# Single-residue edits to a minibinder against a BadM/Rrf2 family regulator

The target is a bacterial transcriptional regulator of the BadM/Rrf2 family.

Target sequence: MKVLTKNTDYAIRALLALAAEKGSYLSAKAIASGQDIPYQFLRRLLQEMIRHNLIVSKEGARGGFMLEKDPDAITVTQLIEIFQGKVQVSECMFRKQICGNRSRCVLRHEIMRIEQVVQSEFEKVTIGKLLRDLEAANRK

Starting binder sequence: SEEEKRRLFHEHMNRYVLWAEKNGMTLFDVDRIAATSGVDAAPSMDEAQLDRLFARMREEWLSQ

Structure prediction before any mutation:
Amino acid sequence: MKVLTKNTDYAIRALLALAAEKGSYLSAKAIASGQDIPYQFLRRLLQEMIRHNLIVSKEGARGGFMLEKDPDAITVTQLIEIFQGKVQVSECMFRKQICGNRSRCVLRHEIMRIEQVVQSEFEKVTIGKLLRDLEAANRK
Amino acid sequence: SEEEKRRLFHEHMNRYVLWAEKNGMTLFDVDRIAATSGVDAAPSMDEAQLDRLFARMREEWLSQ
């Protein structure tokens, strides 16, 4: 089971780079190089981030991308929903099937409860928190 | 070298994403194919492994 996909992984890396340089524009090439993200993949992700008002862009030699939203307001749950869809812990067998068996219905309810717990925990994880954790780890 | 493998991975991924755009793949389509194809291991692959991986990813899309 994989909770985070490539879209979300690379998006978090890009947003951390932008959060670390808050108030400055970074080029896509600088973000890709600094975060080890394939450039063309990053370009598509940045376009999506603009569409969701996470970042702004500026043309020209001093342009690039800059974080628009407060990093403490960007949760991992929000990023999952933007870049991969709803948080899901299990394969969709129980979610796509009308429950015709009471035993399968009770399991489905527990899986749904667990998914809510996972979603709730990721709501506590923000780009700002991750940046502070990264900065603390780098000092050690 | 790990740096050469990383460079090769970036080259293959970049060509694949450009190919994907030409073939009408959305960002979600790219993510879905990557998730089922083993791309997580790609940064440690040699060139022959990368060639086979990305060929399989293109074939997976085209067969749909």

All structures and effects on binding reported here are computed predictions, not measurements.

Round 1. The starting binder is the first template, the best design so far on which each edit is made. In the presence of D40S, predicted binding is greatly diminished. In the template, D40 on the binder's third helix forms salt bridges with target K2 and K6. Neutral serine cannot pair with these charges, which probably contributes to the loss, although the variant cannot be placed reliably on the target.

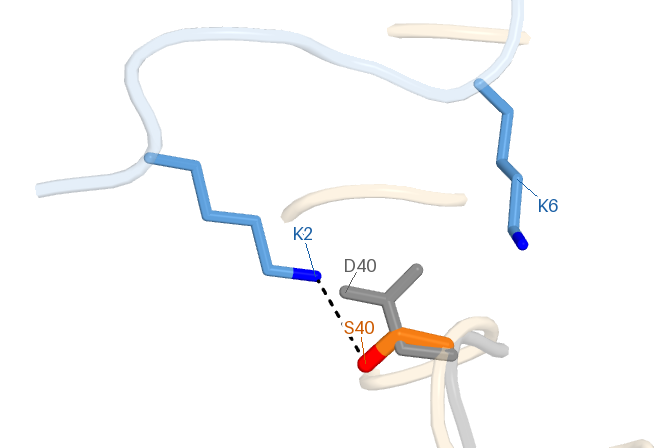
D40S near target K2 and K6, with the old side chain in gray, the new one in orange and target residues in blue. Each close-up shows one of several predicted models, with close polar atoms joined by dashes; the discussion ignores those that don't recur across predictions.

Round 2. F28Y appears highly detrimental to modelled binding. F28, on the binder's second helix, rests against target F83 and Q84. Tyrosine stays against F83 and adds a hydrogen bond to the backbone of target I82, but gives up Q84. Accommodating the hydroxyl may shift the ring at a cost that the new bond does not repay.

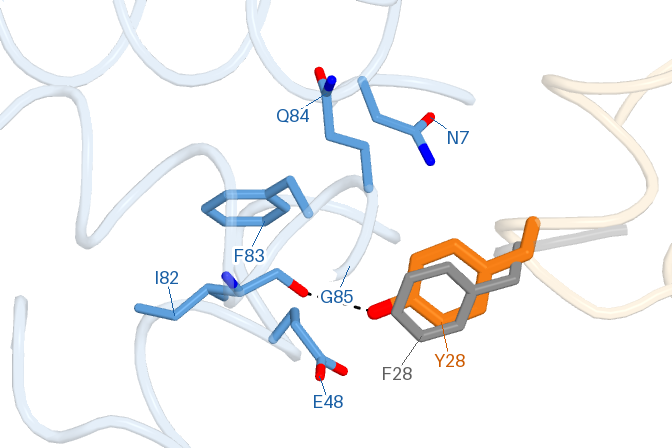
F28Y with target N7, E48 and the stretch from I82 to G85.

Round 3. Grafting V17Q onto the template is predicted to loosen its grip severely. V17, on the binder's first helix, lies against target Q40, F41 and R44. The glutamine variant has no dependable bound pose, so its contacts are unknown. A polar amide may be a poor substitute for a hydrocarbon beside the ring of F41.

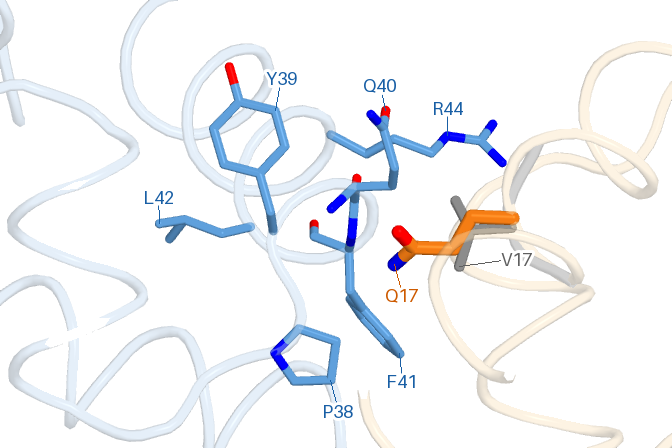
V17Q overlaid on the template's pose, with target P38 to L42 and R44.

Round 4. Introduced into this binder, F28M is a roughly neutral change for computed binding. Methionine reaches target F83 and Q84 as phenylalanine does, suggesting that a nonpolar side chain suffices here without a ring. Binder E21 also gains a salt bridge to target R43, and binder L27 meets target F41, but these bring no clear advantage. The template keeps F28.

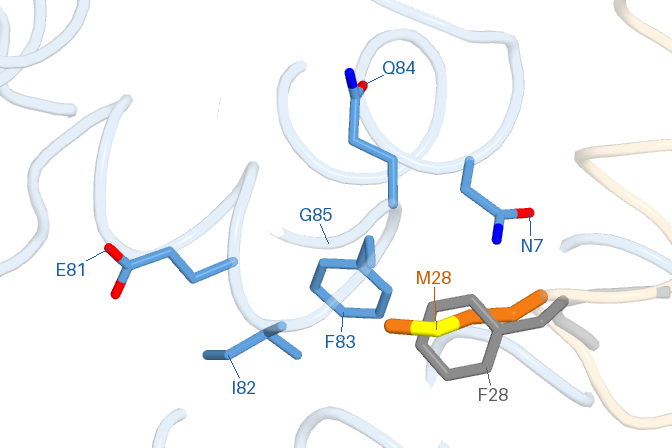
F28M with target N7 and the stretch from E81 to G85.

Round 5. For L27T, predicted binding deteriorates sharply relative to the template. L27, on the binder's second helix, sits among target N7, R44, L45 and E48, and its backbone hydrogen-bonds to N7. No trustworthy complex emerges with threonine. Being shorter, branched near the backbone and partly polar, it probably cannot fill the space that leucine occupies.

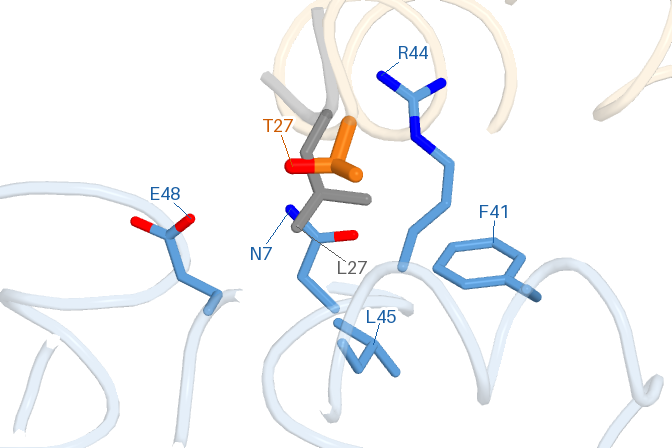
L27T overlaid on the template's pose, among target N7, F41, R44, L45 and E48.

Round 6. In the presence of E21L, modelled binding appears much weaker. E21, on the binder's first helix, lies along target R44 and forms a salt bridge with it. Leucine offers nonpolar surface but no counter-charge for the arginine. That is a plausible cause, though the variant's position on the target is too uncertain to confirm it.

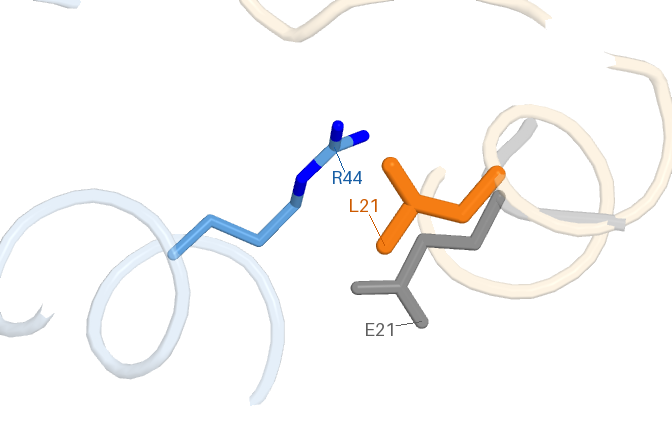
E21L overlaid on the template's pose, beside target R44.

Round 7. M13W appears strongly detrimental to predicted binding. M13, on the binder's first helix, fits against the nonpolar rings of target P38 and F41. The tryptophan variant does not settle into a reliable arrangement with the target. Its broad, rigid indole may be too large for a site to which a flexible methionine can adapt.

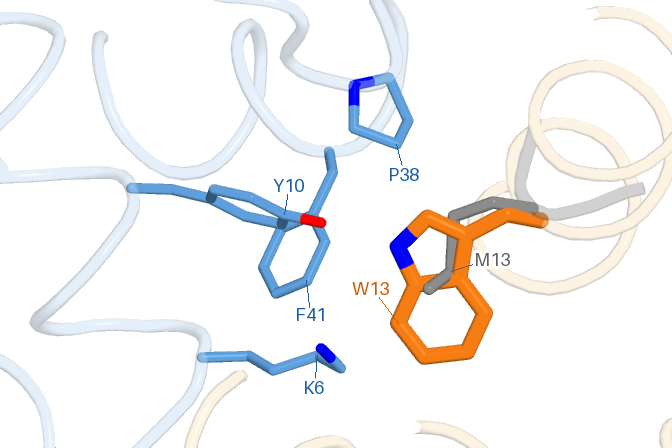
M13W with target K6, Y10, P38 and F41.

Round 8. Grafting H10N onto the template loosens its computed grip. H10, on the binder's first helix, hydrogen-bonds to target D36 and touches D36, I37 and P38. Asparagine preserves the hydrogen bond but packs only against P38, from which binder F9 now withdraws. The reduced packing seems to outweigh a new salt bridge from binder E21 to target R43 and a new contact between binder L27 and target F41.

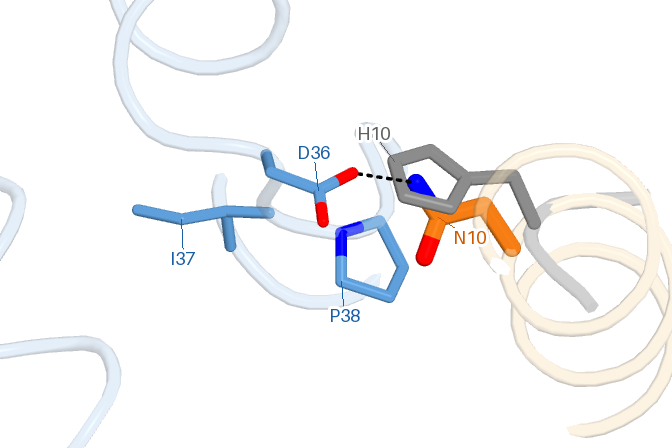
H10N beside target D36, I37 and P38.

Round 9. Introduced into this binder, R6Y is a setback for predicted binding. R6, on the binder's first helix, lies against target D36 and forms a salt bridge with it. Tyrosine finds no consistent partner on the target, and the hydrogen bond from binder H10 to D36 also disappears. The arginine may therefore both match the charge of this target loop and steady it for H10.

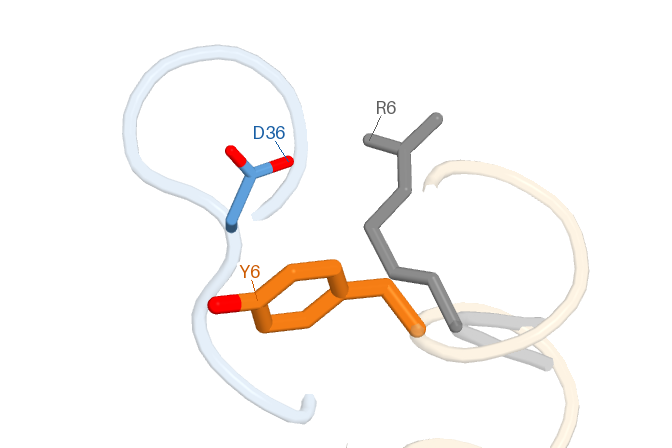
R6Y beside target D36.

Round 10. For V17F, modelled binding falls far below that of the template. Phenylalanine keeps the nonpolar character with which binder V17 meets target Q40, F41 and R44, yet the variant has no well-defined bound position. Hydrophobicity alone is apparently insufficient here, and a bulky, rigid ring may crowd the helix away from the target.

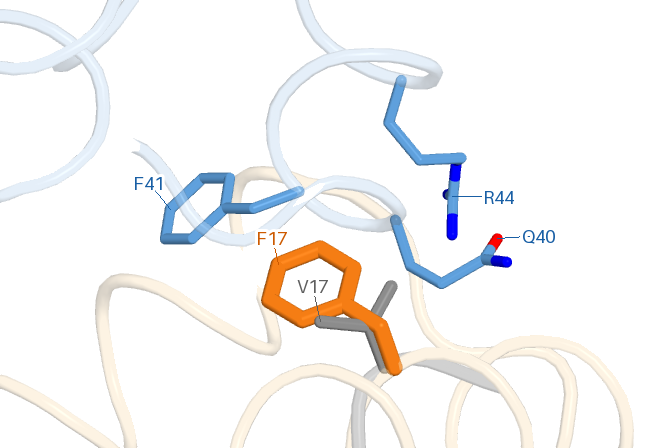
V17F with target Q40, F41 and R44.

Round 11. In the presence of N14Y, binding is expected to be greatly diminished. N14, on the binder's first helix, touches target P38 and Q40 and hydrogen-bonds to the backbone of Y39 and Q40, where a target helix begins. A small amide suits such exposed backbone groups. Tyrosine is unlikely to reproduce that geometry, although no reliable pose is available to show what it does.

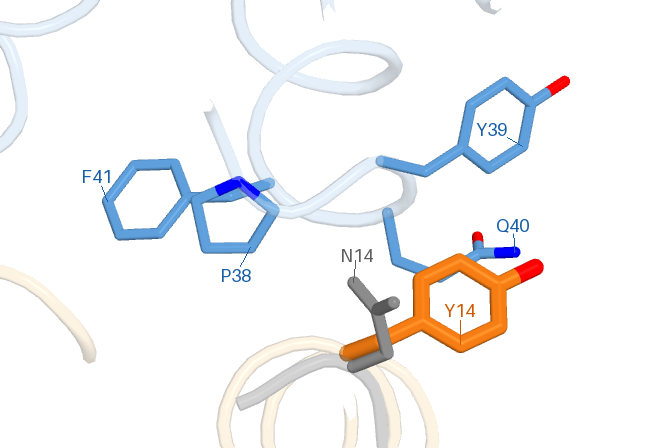
N14Y overlaid on the template's pose, with target P38, Y39, Q40 and F41.

Round 12. D40G appears detrimental to computed binding. Glycine makes no lasting contact with the target, so the salt bridges to target K2 and K6 are lost, and a new one between binder E21 and target R43 does not compensate. Together with D40S, this points to a need for negative charge at binder position 40. The contacts do not explain why glycine costs less than serine.

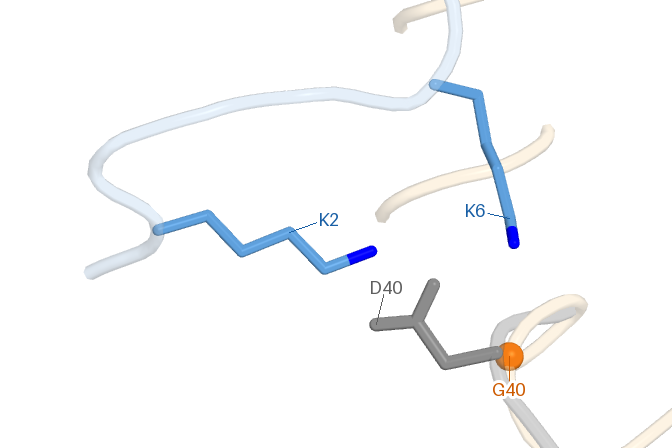
D40G near target K2 and K6.

Round 13. Grafting M13Y onto the template greatly weakens its predicted grip. Tyrosine still meets target P38 and F41, but binder V30 on the second helix loses its own contact with F41. As with tryptophan, a large ring may be too much for this space, here apparently displacing a neighbour from the shared partner. The template remains the starting binder.

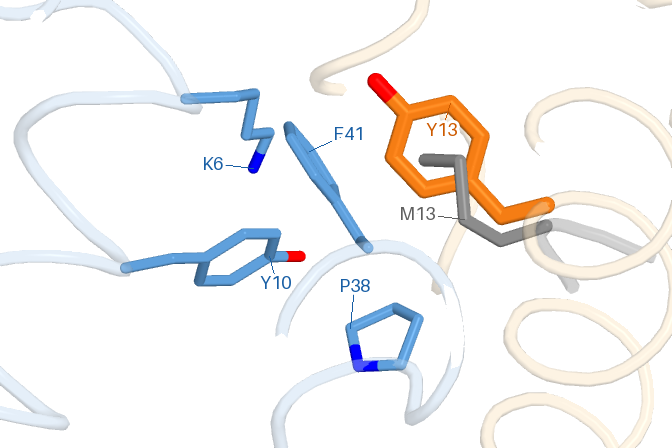
M13Y with target K6, Y10, P38 and F41.

Round 14. Introduced into this binder, A34M is an improvement for modelled binding. A34, on the binder's second helix, has no stable contact with the target, whereas methionine extends to target K6 and F41. Binder F28 also picks up target I82. In exchange, binder V30 leaves F41 and binder D31 loses its hydrogen bond to the K6 backbone. The long nonpolar chain probably gains more by filling unused space than these shifts cost. A34M is carried into the template.

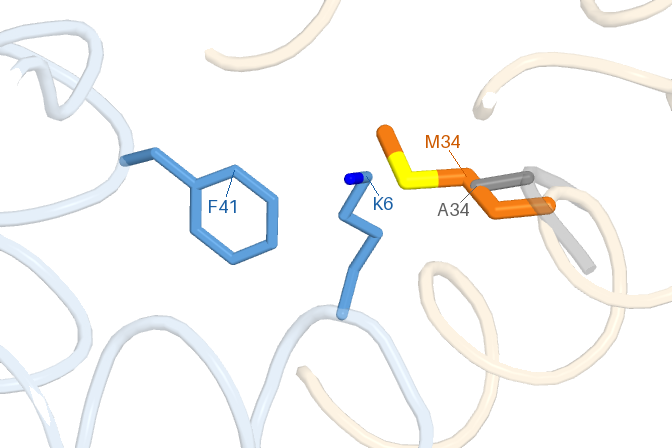
A34M with target K6 and F41.

Round 15. For A35E, predicted binding deteriorates relative to the new template. A35, also on the binder's second helix, does not engage the target steadily. Glutamate reaches target K2 and T5 and forms a salt bridge with K2, but binder D31 loses its hydrogen bond to the side chain of target N7. Since K2 already pairs with binder D40, a further acid may add little while disturbing the nearby D31.

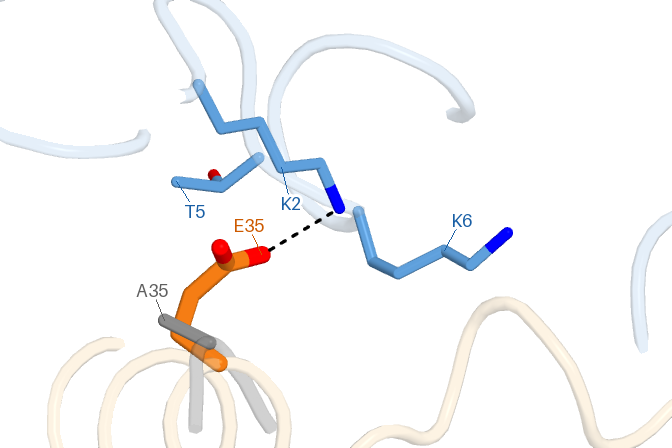
A35E with target K2, T5 and K6.

Round 16. In the presence of V17M, computed binding appears enhanced. Methionine keeps valine's contacts with target Q40 and F41 but not R44, and binder V30 returns to F41. A nonpolar yet flexible chain may fit where polar glutamine and rigid phenylalanine do not, although those edits were made without M34. V17M joins A34M in the template.

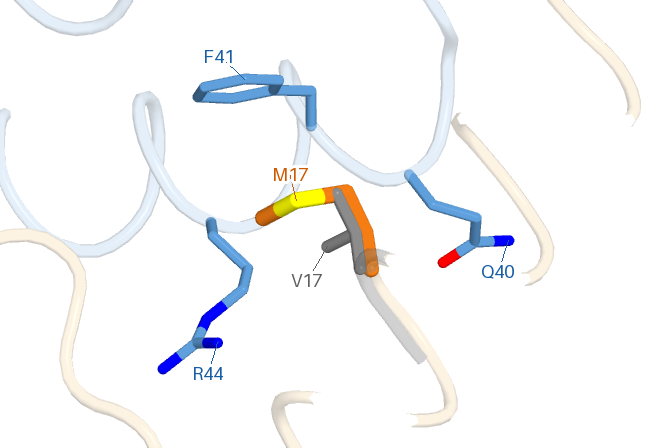
V17M with target Q40, F41 and R44.

Round 17. D31N appears largely inconsequential for predicted binding. D31, on the binder's second helix, touches and hydrogen-bonds to target T5 and N7, including the N7 backbone. Asparagine keeps the T5 interactions and exchanges N7 for a contact with target Q84. Meanwhile, binder L27 gains target F83 and binder V30 loses target F41. These shifts may roughly cancel, suggesting that the charge is dispensable here. The template keeps D31.

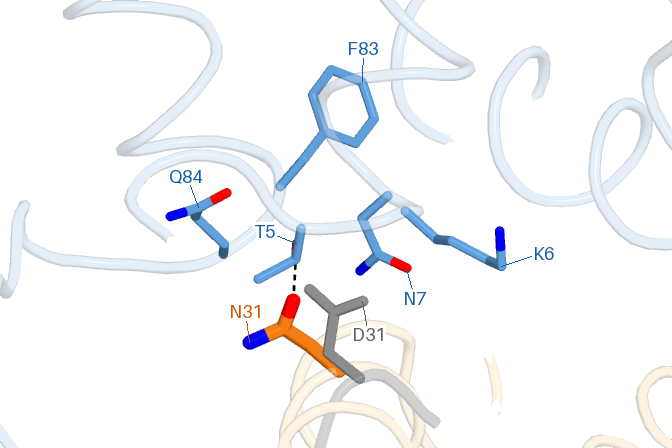
D31N with target T5, K6, N7, F83 and Q84.

The best design overall is the starting binder with V17M and A34M. It is predicted to bind far better than the start, and its interface is modelled with confidence.

Final binder sequence: SEEEKRRLFHEHMNRYMLWAEKNGMTLFDVDRIMATSGVDAAPSMDEAQLDRLFARMREEWLSQ

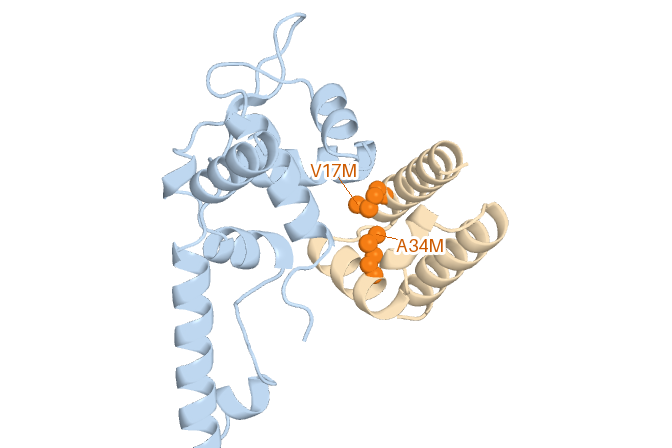
The final complex, with the target in pale blue, the binder in pale orange and the side chains from V17M and A34M as orange spheres.

The predictions favor a binder that surrounds target F41 with nonpolar, non-aromatic side chains, here M13, M17, V30 and M34. Both gains come from placing flexible methionines in this cluster. Nearby, binder L27 covers target R44, L45 and E48, and binder position 28 accepts either phenylalanine or methionine against target F83 and Q84.

Around this core, the predictions favor closely matched polar groups. Binder R6 supplies a positive charge for target D36, binder H10 adds a hydrogen bond and packing along the same loop, and binder N14 offers a small amide to the backbone of target Y39 and Q40. Binder D40 provides an acid for target K2 and K6, while position 31 can hydrogen-bond to target T5 as either aspartate or asparagine. Binder E21 appears important in the starting design, although its salt bridge to target R44 is not among the final contacts.

The changes predicted to weaken binding, and so best avoided, are large rings at binder positions 13, 14 and 17, polar groups at 17, 27 and 28, a smaller side chain at 10, loss of charge at 6, 21 or 40, and an added acid at 35. As F28Y and A35E suggest, a new hydrogen bond or salt bridge may not repay the existing contacts it disturbs.